The site on this target, a carrier domain-containing protein from Amycolatopsis pithecellobii, posed a mixed chemical problem. Exposed isoleucines and a tryptophan lay among acidic side chains, so a binder had to cover greasy surface without stranding the charges beside it.

Target sequence: MVNQTKQISEADAIRSWLRQQISQHTDRSLDLLENDVPLSSYGMDSISAISLAVEIEERYGLELDTDTLWEYRTIDRLVQLLTTLTPA

Starting minibinder: SPVDRAIAFVLTILDIVPYYKNRLRSNLEAAAAAAEAEGLSPGERLRRYQRVIADFREKHGAFLDKIFAIPSDYVLRVAAEARRRGLRPWYNQ

The predicted pose of the binder on its target:
Amino acid sequence: MVNQTKQISEADAIRSWLRQQISQHTDRSLDLLENDVPLSSYGMDSISAISLAVEIEERYGLELDTDTLWEYRTIDRLVQLLTTLTPA
Amino acid sequence: SPVDRAIAFVLTILDIVPYYKNRLRSNLEAAAAAAEAEGLSPGERLRRYQRVIADFREKHGAFLDKIFAIPSDYVLRVAAEARRRGLRPWYNQ
């Protein structure tokens, strides 16, 4: 009974939550956030990036690696990472 | 050597960021505990959290912005070389 709808729904939920947090940190409407654009392009400063990392760790019960903030710089990349790291 | 200095620099950078991340987490956890003890509404809690982040930005933002301005590909390449040599960030958990 494996179905792709559950995996797609999980990724969509992560994406939706991430977009909301990024919208708040950048003061940009959701419509202006593109999934493949580096977050720094929206004016995300270092504190916003660090705050987002804390929020991710709290929401998903994770401890992100030290170089994650440099490696996963777009919404798409973060969704990919979080889908991999979170248990079903 | 220049490579050794680059590795030392990048490993220091990779220690600085989690140190400040963990400090921000600790500050937010303290604010959450205080808000719970005070019975604050969700809106009051959000304002408290926003204040914690704003104060942290005032104190550390300029410094950390300089850290984050270092090109990502440079940081990641030097970190990978350090790992190949068996070297790890100094950050203690």

Every structure and outcome here was predicted by a model, and none was tested experimentally. Each candidate was made from, and compared with, the best design so far, called the template. All edits were to the binder.

## Candidate 1: S72A

S72A left predicted binding about level. In helix 3, serine had touched target W70 and R73 and hydrogen-bonded to the arginine. Alanine kept the contacts without the bond, suggesting that the hydroxyl added little. The template stayed.

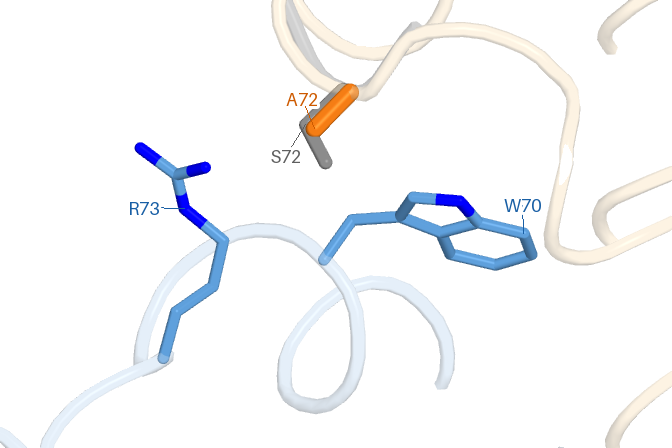
S72A beside target W70 and R73, with the old side chain gray, the new one orange and target residues blue. Only one of the repeated predictions is pictured each time, with dashes for its possible hydrogen bonds; a bond that most other predictions lack is treated as absent in the text.

## Candidate 2: V17I, K21R, F68I

V17I, K21R and F68I together made a far poorer predicted binder and were dropped. In the template, V17 met target W70, K21 paired with target E57, and F68 covered target S46, I50 and L69. The model could not place the candidate reliably, so neither new contacts nor a culprit could be identified.

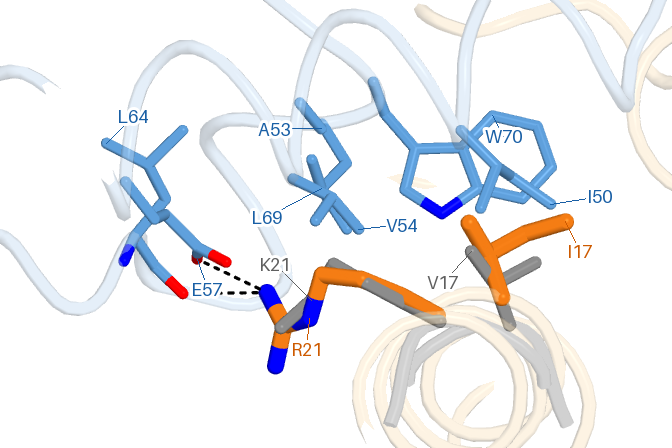
K21R and V17I with target residues including I50, V54, E57 and W70.

## Candidate 3: G61F

G61F was expected to reduce affinity sharply and was discarded. The helix 2 glycine had just grazed target S46 and I47. No dependable pose emerged for the variant, but a phenyl ring plausibly had no room where the backbone came so close.

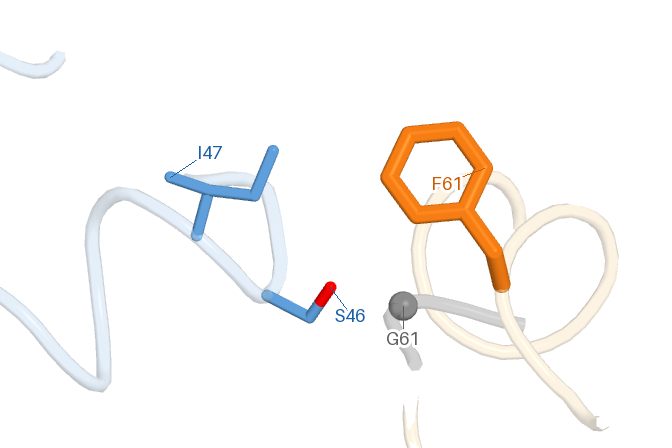
G61F near target S46 and I47.

## Candidate 4: V75I

With V75I, the prediction hardly moved. Both branched side chains rested against target W70 from helix 3, and the extra carbon found no new partner. Valine stayed.

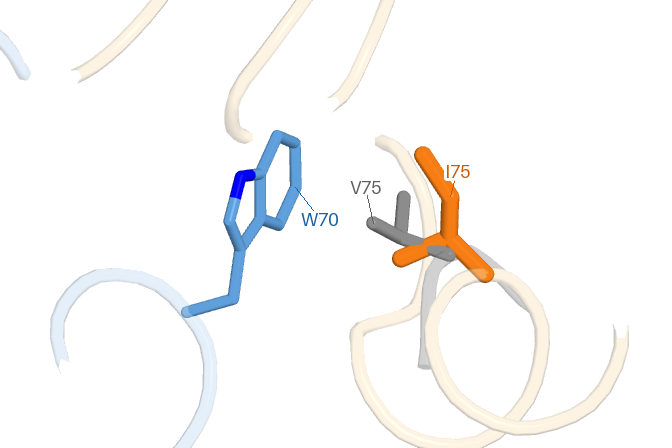
V75I beside target W70.

## Candidate 5: Y49K, S72A, A79Y

Y49K, S72A and A79Y came out ahead in the prediction and became the template. Two positions without steady contacts acquired them: K49 in helix 2 formed a salt bridge with target E55, and Y79 in helix 3 lay against target D67. A72 lost serine's bond to target R73 and only brushed W70, which gained binder F68 as a neighbor and lost V17. Since S72A alone had been neutral, the benefit probably came from K49, Y79 or both.

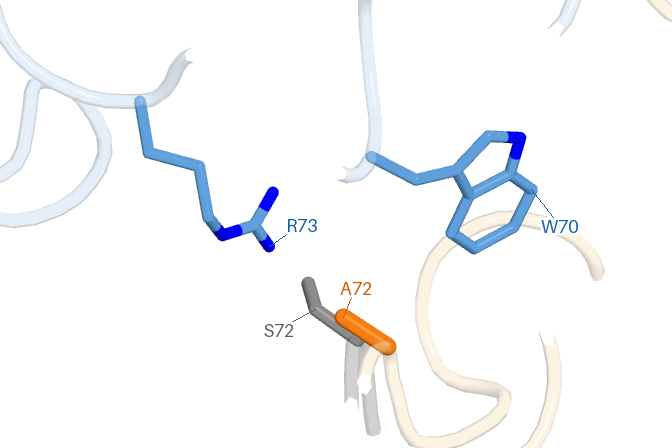
S72A with target W70 and R73.

## Candidate 6: L24T, F68L, Y79H

The combination of L24T, F68L and Y79H scored below the template and was set aside. T24 still met target I50 but traded S51 for V54, L68 no longer reached target I50, and H79 hydrogen-bonded to target D67 where tyrosine had leaned on it. Thinner nonpolar cover over I50 may have been the cost, though the edits were not separated.

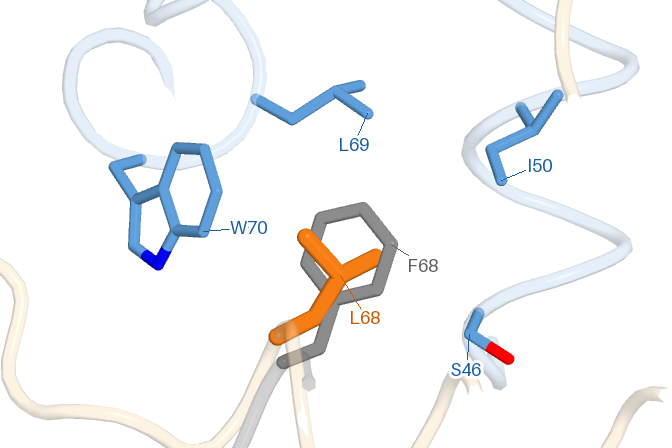
F68L among target S46, I50, L69 and W70.

## Candidate 7: L76N

L76N was less likely to bind, by the model, so leucine stayed. It had lain across target W70 and E71, whereas asparagine held no lasting contact, and binder I67 also slipped off W70. A short polar amide was apparently a poor substitute for hydrocarbon beside the indole ring.

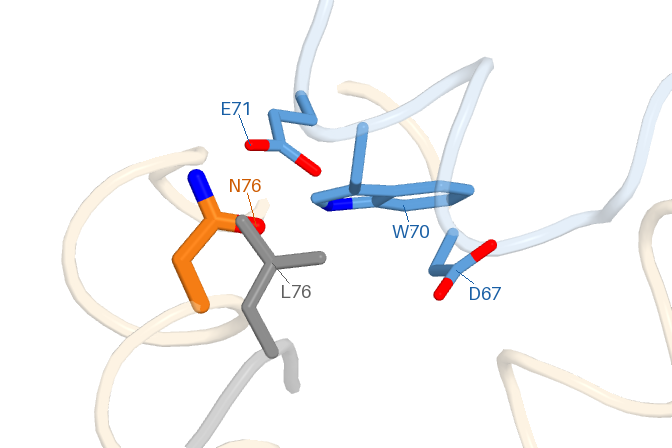
L76N near target D67, W70 and E71.

## Candidate 8: P18H

P18H was a better predicted binder and became the template. Proline had sat against target T66, which histidine only skimmed, but binder V17 now reached T66 and W70, and A72 settled against W70. Because proline lacks a backbone NH, its removal may have let helix 1 seat better, with the imidazole itself adding little.

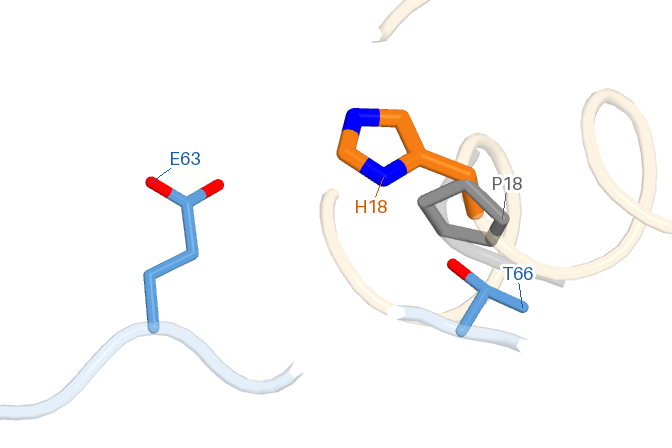
P18H near target E63 and T66.

## Candidate 9: V17W, L64N, L76W

V17W, L64N and L76W fell far behind in the prediction and were not kept. W17 left target T66 and W70 for I50 and A53, binder N64 met target I47 instead of I50, and W76 lost leucine's hold on target W70 and E71. Bulky rings and a polar group seemed to disturb the nonpolar fit, but their shares were unknown.

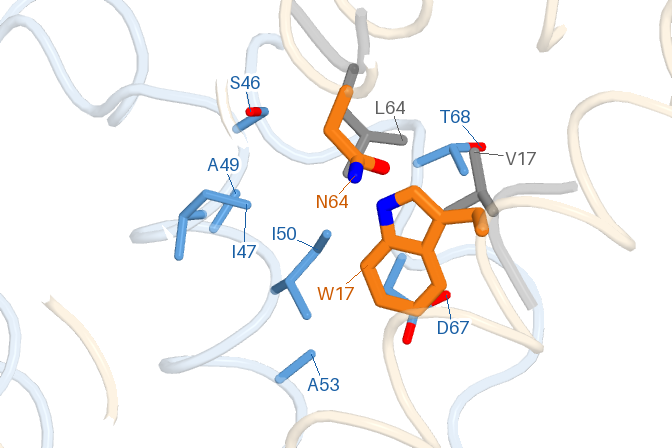
V17W and L64N with target residues including I47, I50 and A53.

## Candidate 10: A72S

Reverting with A72S made no clear difference to expected affinity. Serine stayed against target W70 and added hydrogen bonds to its backbone and to target R73. Such bonds may only repay the cost of shedding water. Alanine remained.

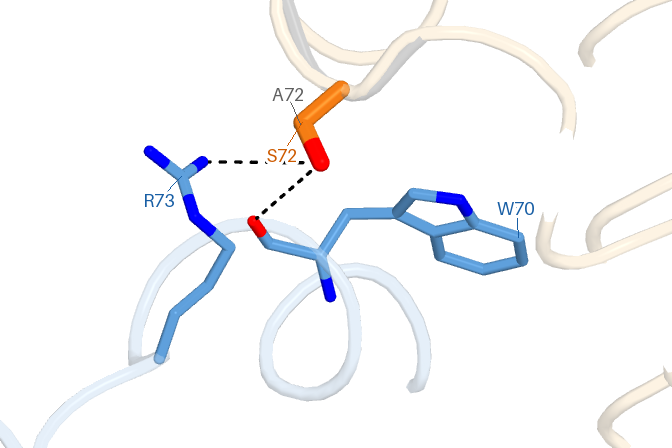
A72S beside target W70 and R73.

## Candidate 11: I67V

I67V scored about even with the template. Valine still reached target W70 from helix 2, so the missing carbon appeared dispensable. The edit was not carried forward.

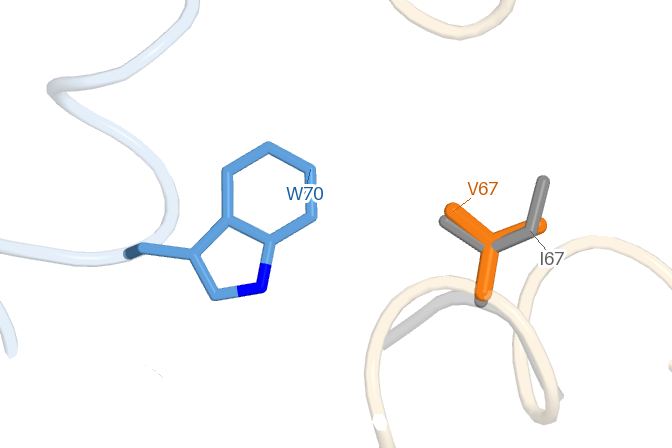
I67V beside target W70.

## Candidate 12: R57P

R57P was a much poorer predicted binder and was rejected. The arginine had formed a salt bridge with target D45, lain along I47 and hydrogen-bonded to S48. Proline kept none of this, and binder Y91 also left target T66. Lost side-chain chemistry and a distorted helix 2 could both have contributed.

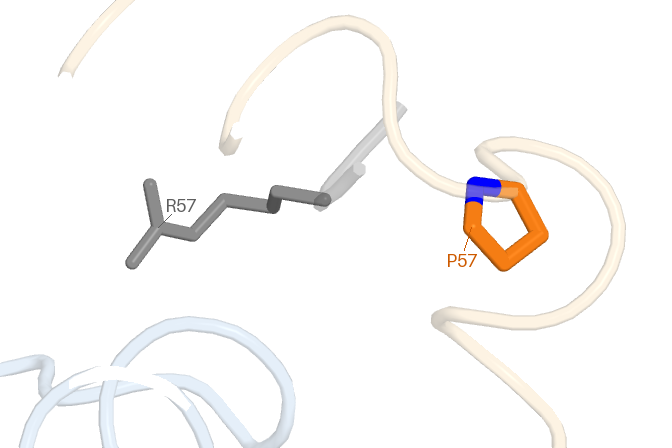
R57P, with the old binder overlaid on the new pose and no target residue near enough to draw.

## Candidate 13: L76V

Predicted binding was essentially unchanged by L76V, and the template stood. Valine preserved the contacts with target W70 and E71 that asparagine had lost, suggesting that a modest aliphatic group sufficed.

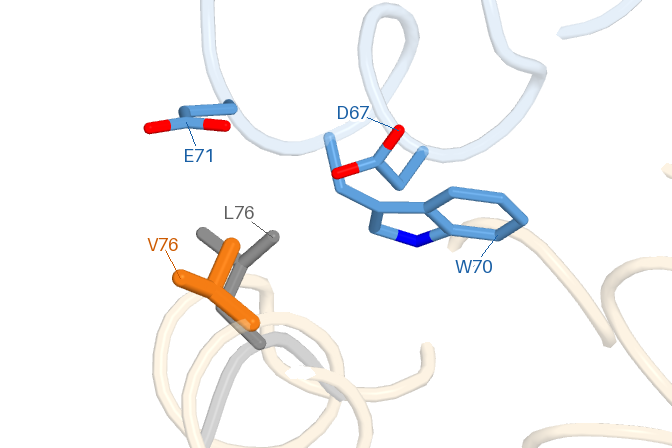
L76V near target D67, W70 and E71.

## Candidate 14: H18Q

H18Q came out level, so histidine stayed. Glutamine turned a glancing contact with target T66 into a hydrogen bond, without evident gain. This fitted the idea that removing proline mattered more than which of these replaced it.

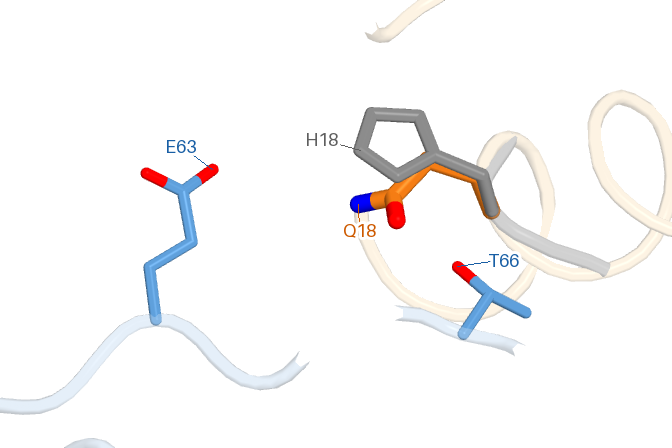
H18Q near target E63 and T66.

## Candidate 15: K21Q, R57Q, Y91R

Together, K21Q, R57Q and Y91R were expected to reduce affinity greatly and were dropped. Q21 exchanged the salt bridge to target E57 for a hydrogen bond and lost V54. Q57 still touched target D45 and I47, but without the charge pair or the bond to S48. In the loop, R91 lost tyrosine's hydrogen bond to target D65 and its contact with T66. Removing cations that faced acids was a likely cause, though inseparable from losing the tyrosine.

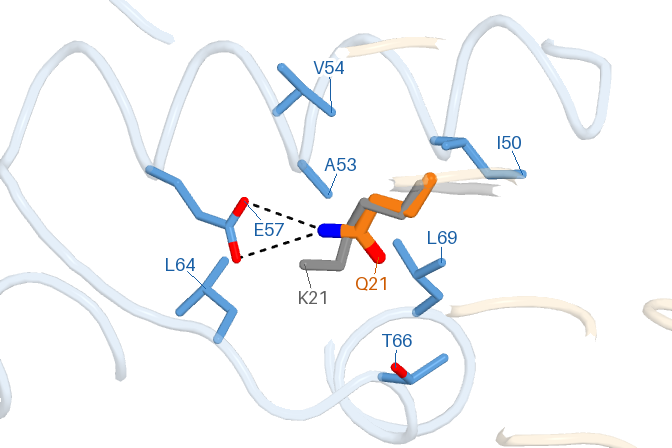
K21Q with target residues including I50, V54 and E57.

## Candidate 16: L14N, A72S, L76Q

L14N, A72S and L76Q made binding less likely, by the model, and were not adopted. N14 kept target T66 but lost D67, and hydrogen-bonded to W70 where leucine had lain against it. Q76 retained only target E71, and S72 scarcely reached W70. With A72S neutral alone, stripping the leucines from the indole was the probable cost.

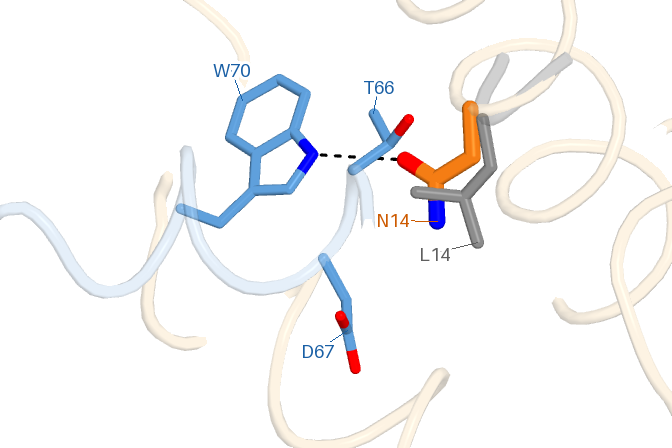
L14N beside target T66, D67 and W70.

## Candidate 17: I13M

I13M scored neither above nor below the template to any clear degree, and isoleucine stayed. Methionine maintained the nonpolar contact from helix 1 to target W70, although binder I67 lost its own.

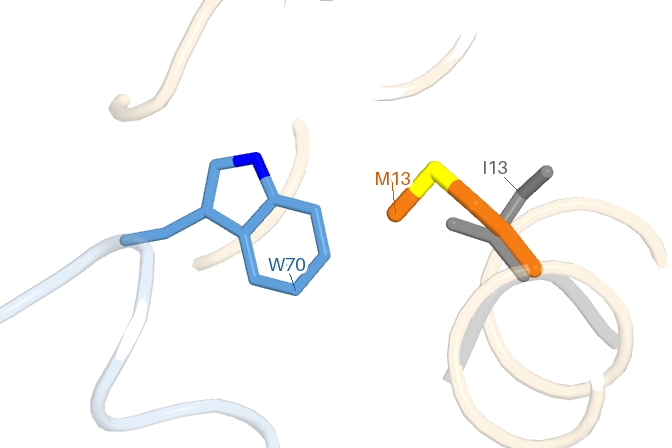
I13M beside target W70.

## Candidate 18: I70F

Expected affinity held steady with I70F, which was not kept. In this binder loop, either side chain only skirted target W70, so the larger ring seemingly buried little more.

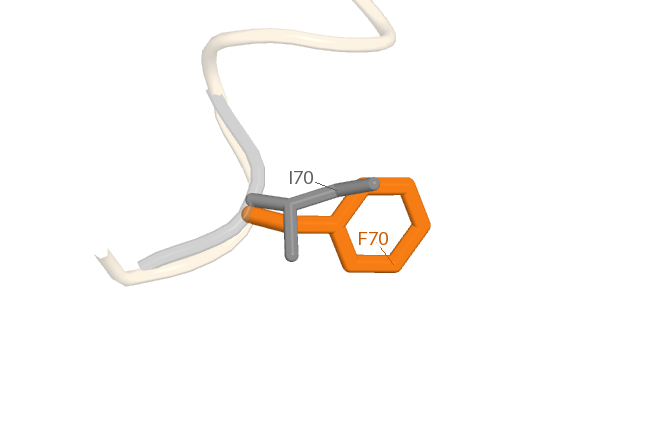
I70F, with no target residue near enough to draw.

## What the predictions favored

The best design was candidate 8, carrying P18H, Y49K, S72A and A79Y. It was a better predicted binder than the start, and the model was confident in its interface.

Final sequence: SPVDRAIAFVLTILDIVHYYKNRLRSNLEAAAAAAEAEGLSPGERLRRKQRVIADFREKHGAFLDKIFAIPADYVLRVYAEARRRGLRPWYNQ

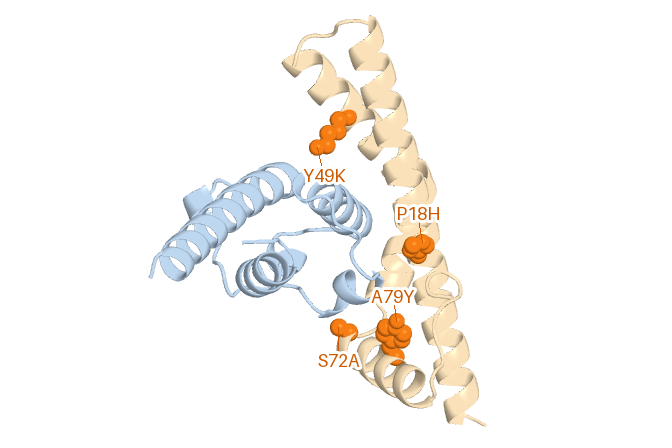
The final complex, with the target pale blue, the binder pale orange and side chains that differ from the start as orange spheres.

The predictions favored a nonpolar collar around target W70, built from binder I13, L14, V17, I67, F68, A72, V75 and L76. Similar aliphatic side chains were tolerated at 13, 67, 75 and 76, as was serine at 72. Binder L24, F56, L64 and F68 covered the target's I47 and I50 patch, while binder D65, never edited, hydrogen-bonded to target S46.

Around these patches, the favored design set cations against the target's acids: K21 and R25 at E57, K49 at E55, and R57 at D45. Its tyrosines, Y79 and Y91, met target D67 and the D65 and T66 pair, respectively. Extra hydrogen bonds from binder positions 18 and 72 brought no predicted gain.

Single edits argued against proline at binder positions 18 and 57, bulk at G61, and asparagine at 76. Combined edits suggested, less firmly, avoiding polar or oversized replacements in the nonpolar patches and keeping the charges on K21 and R57.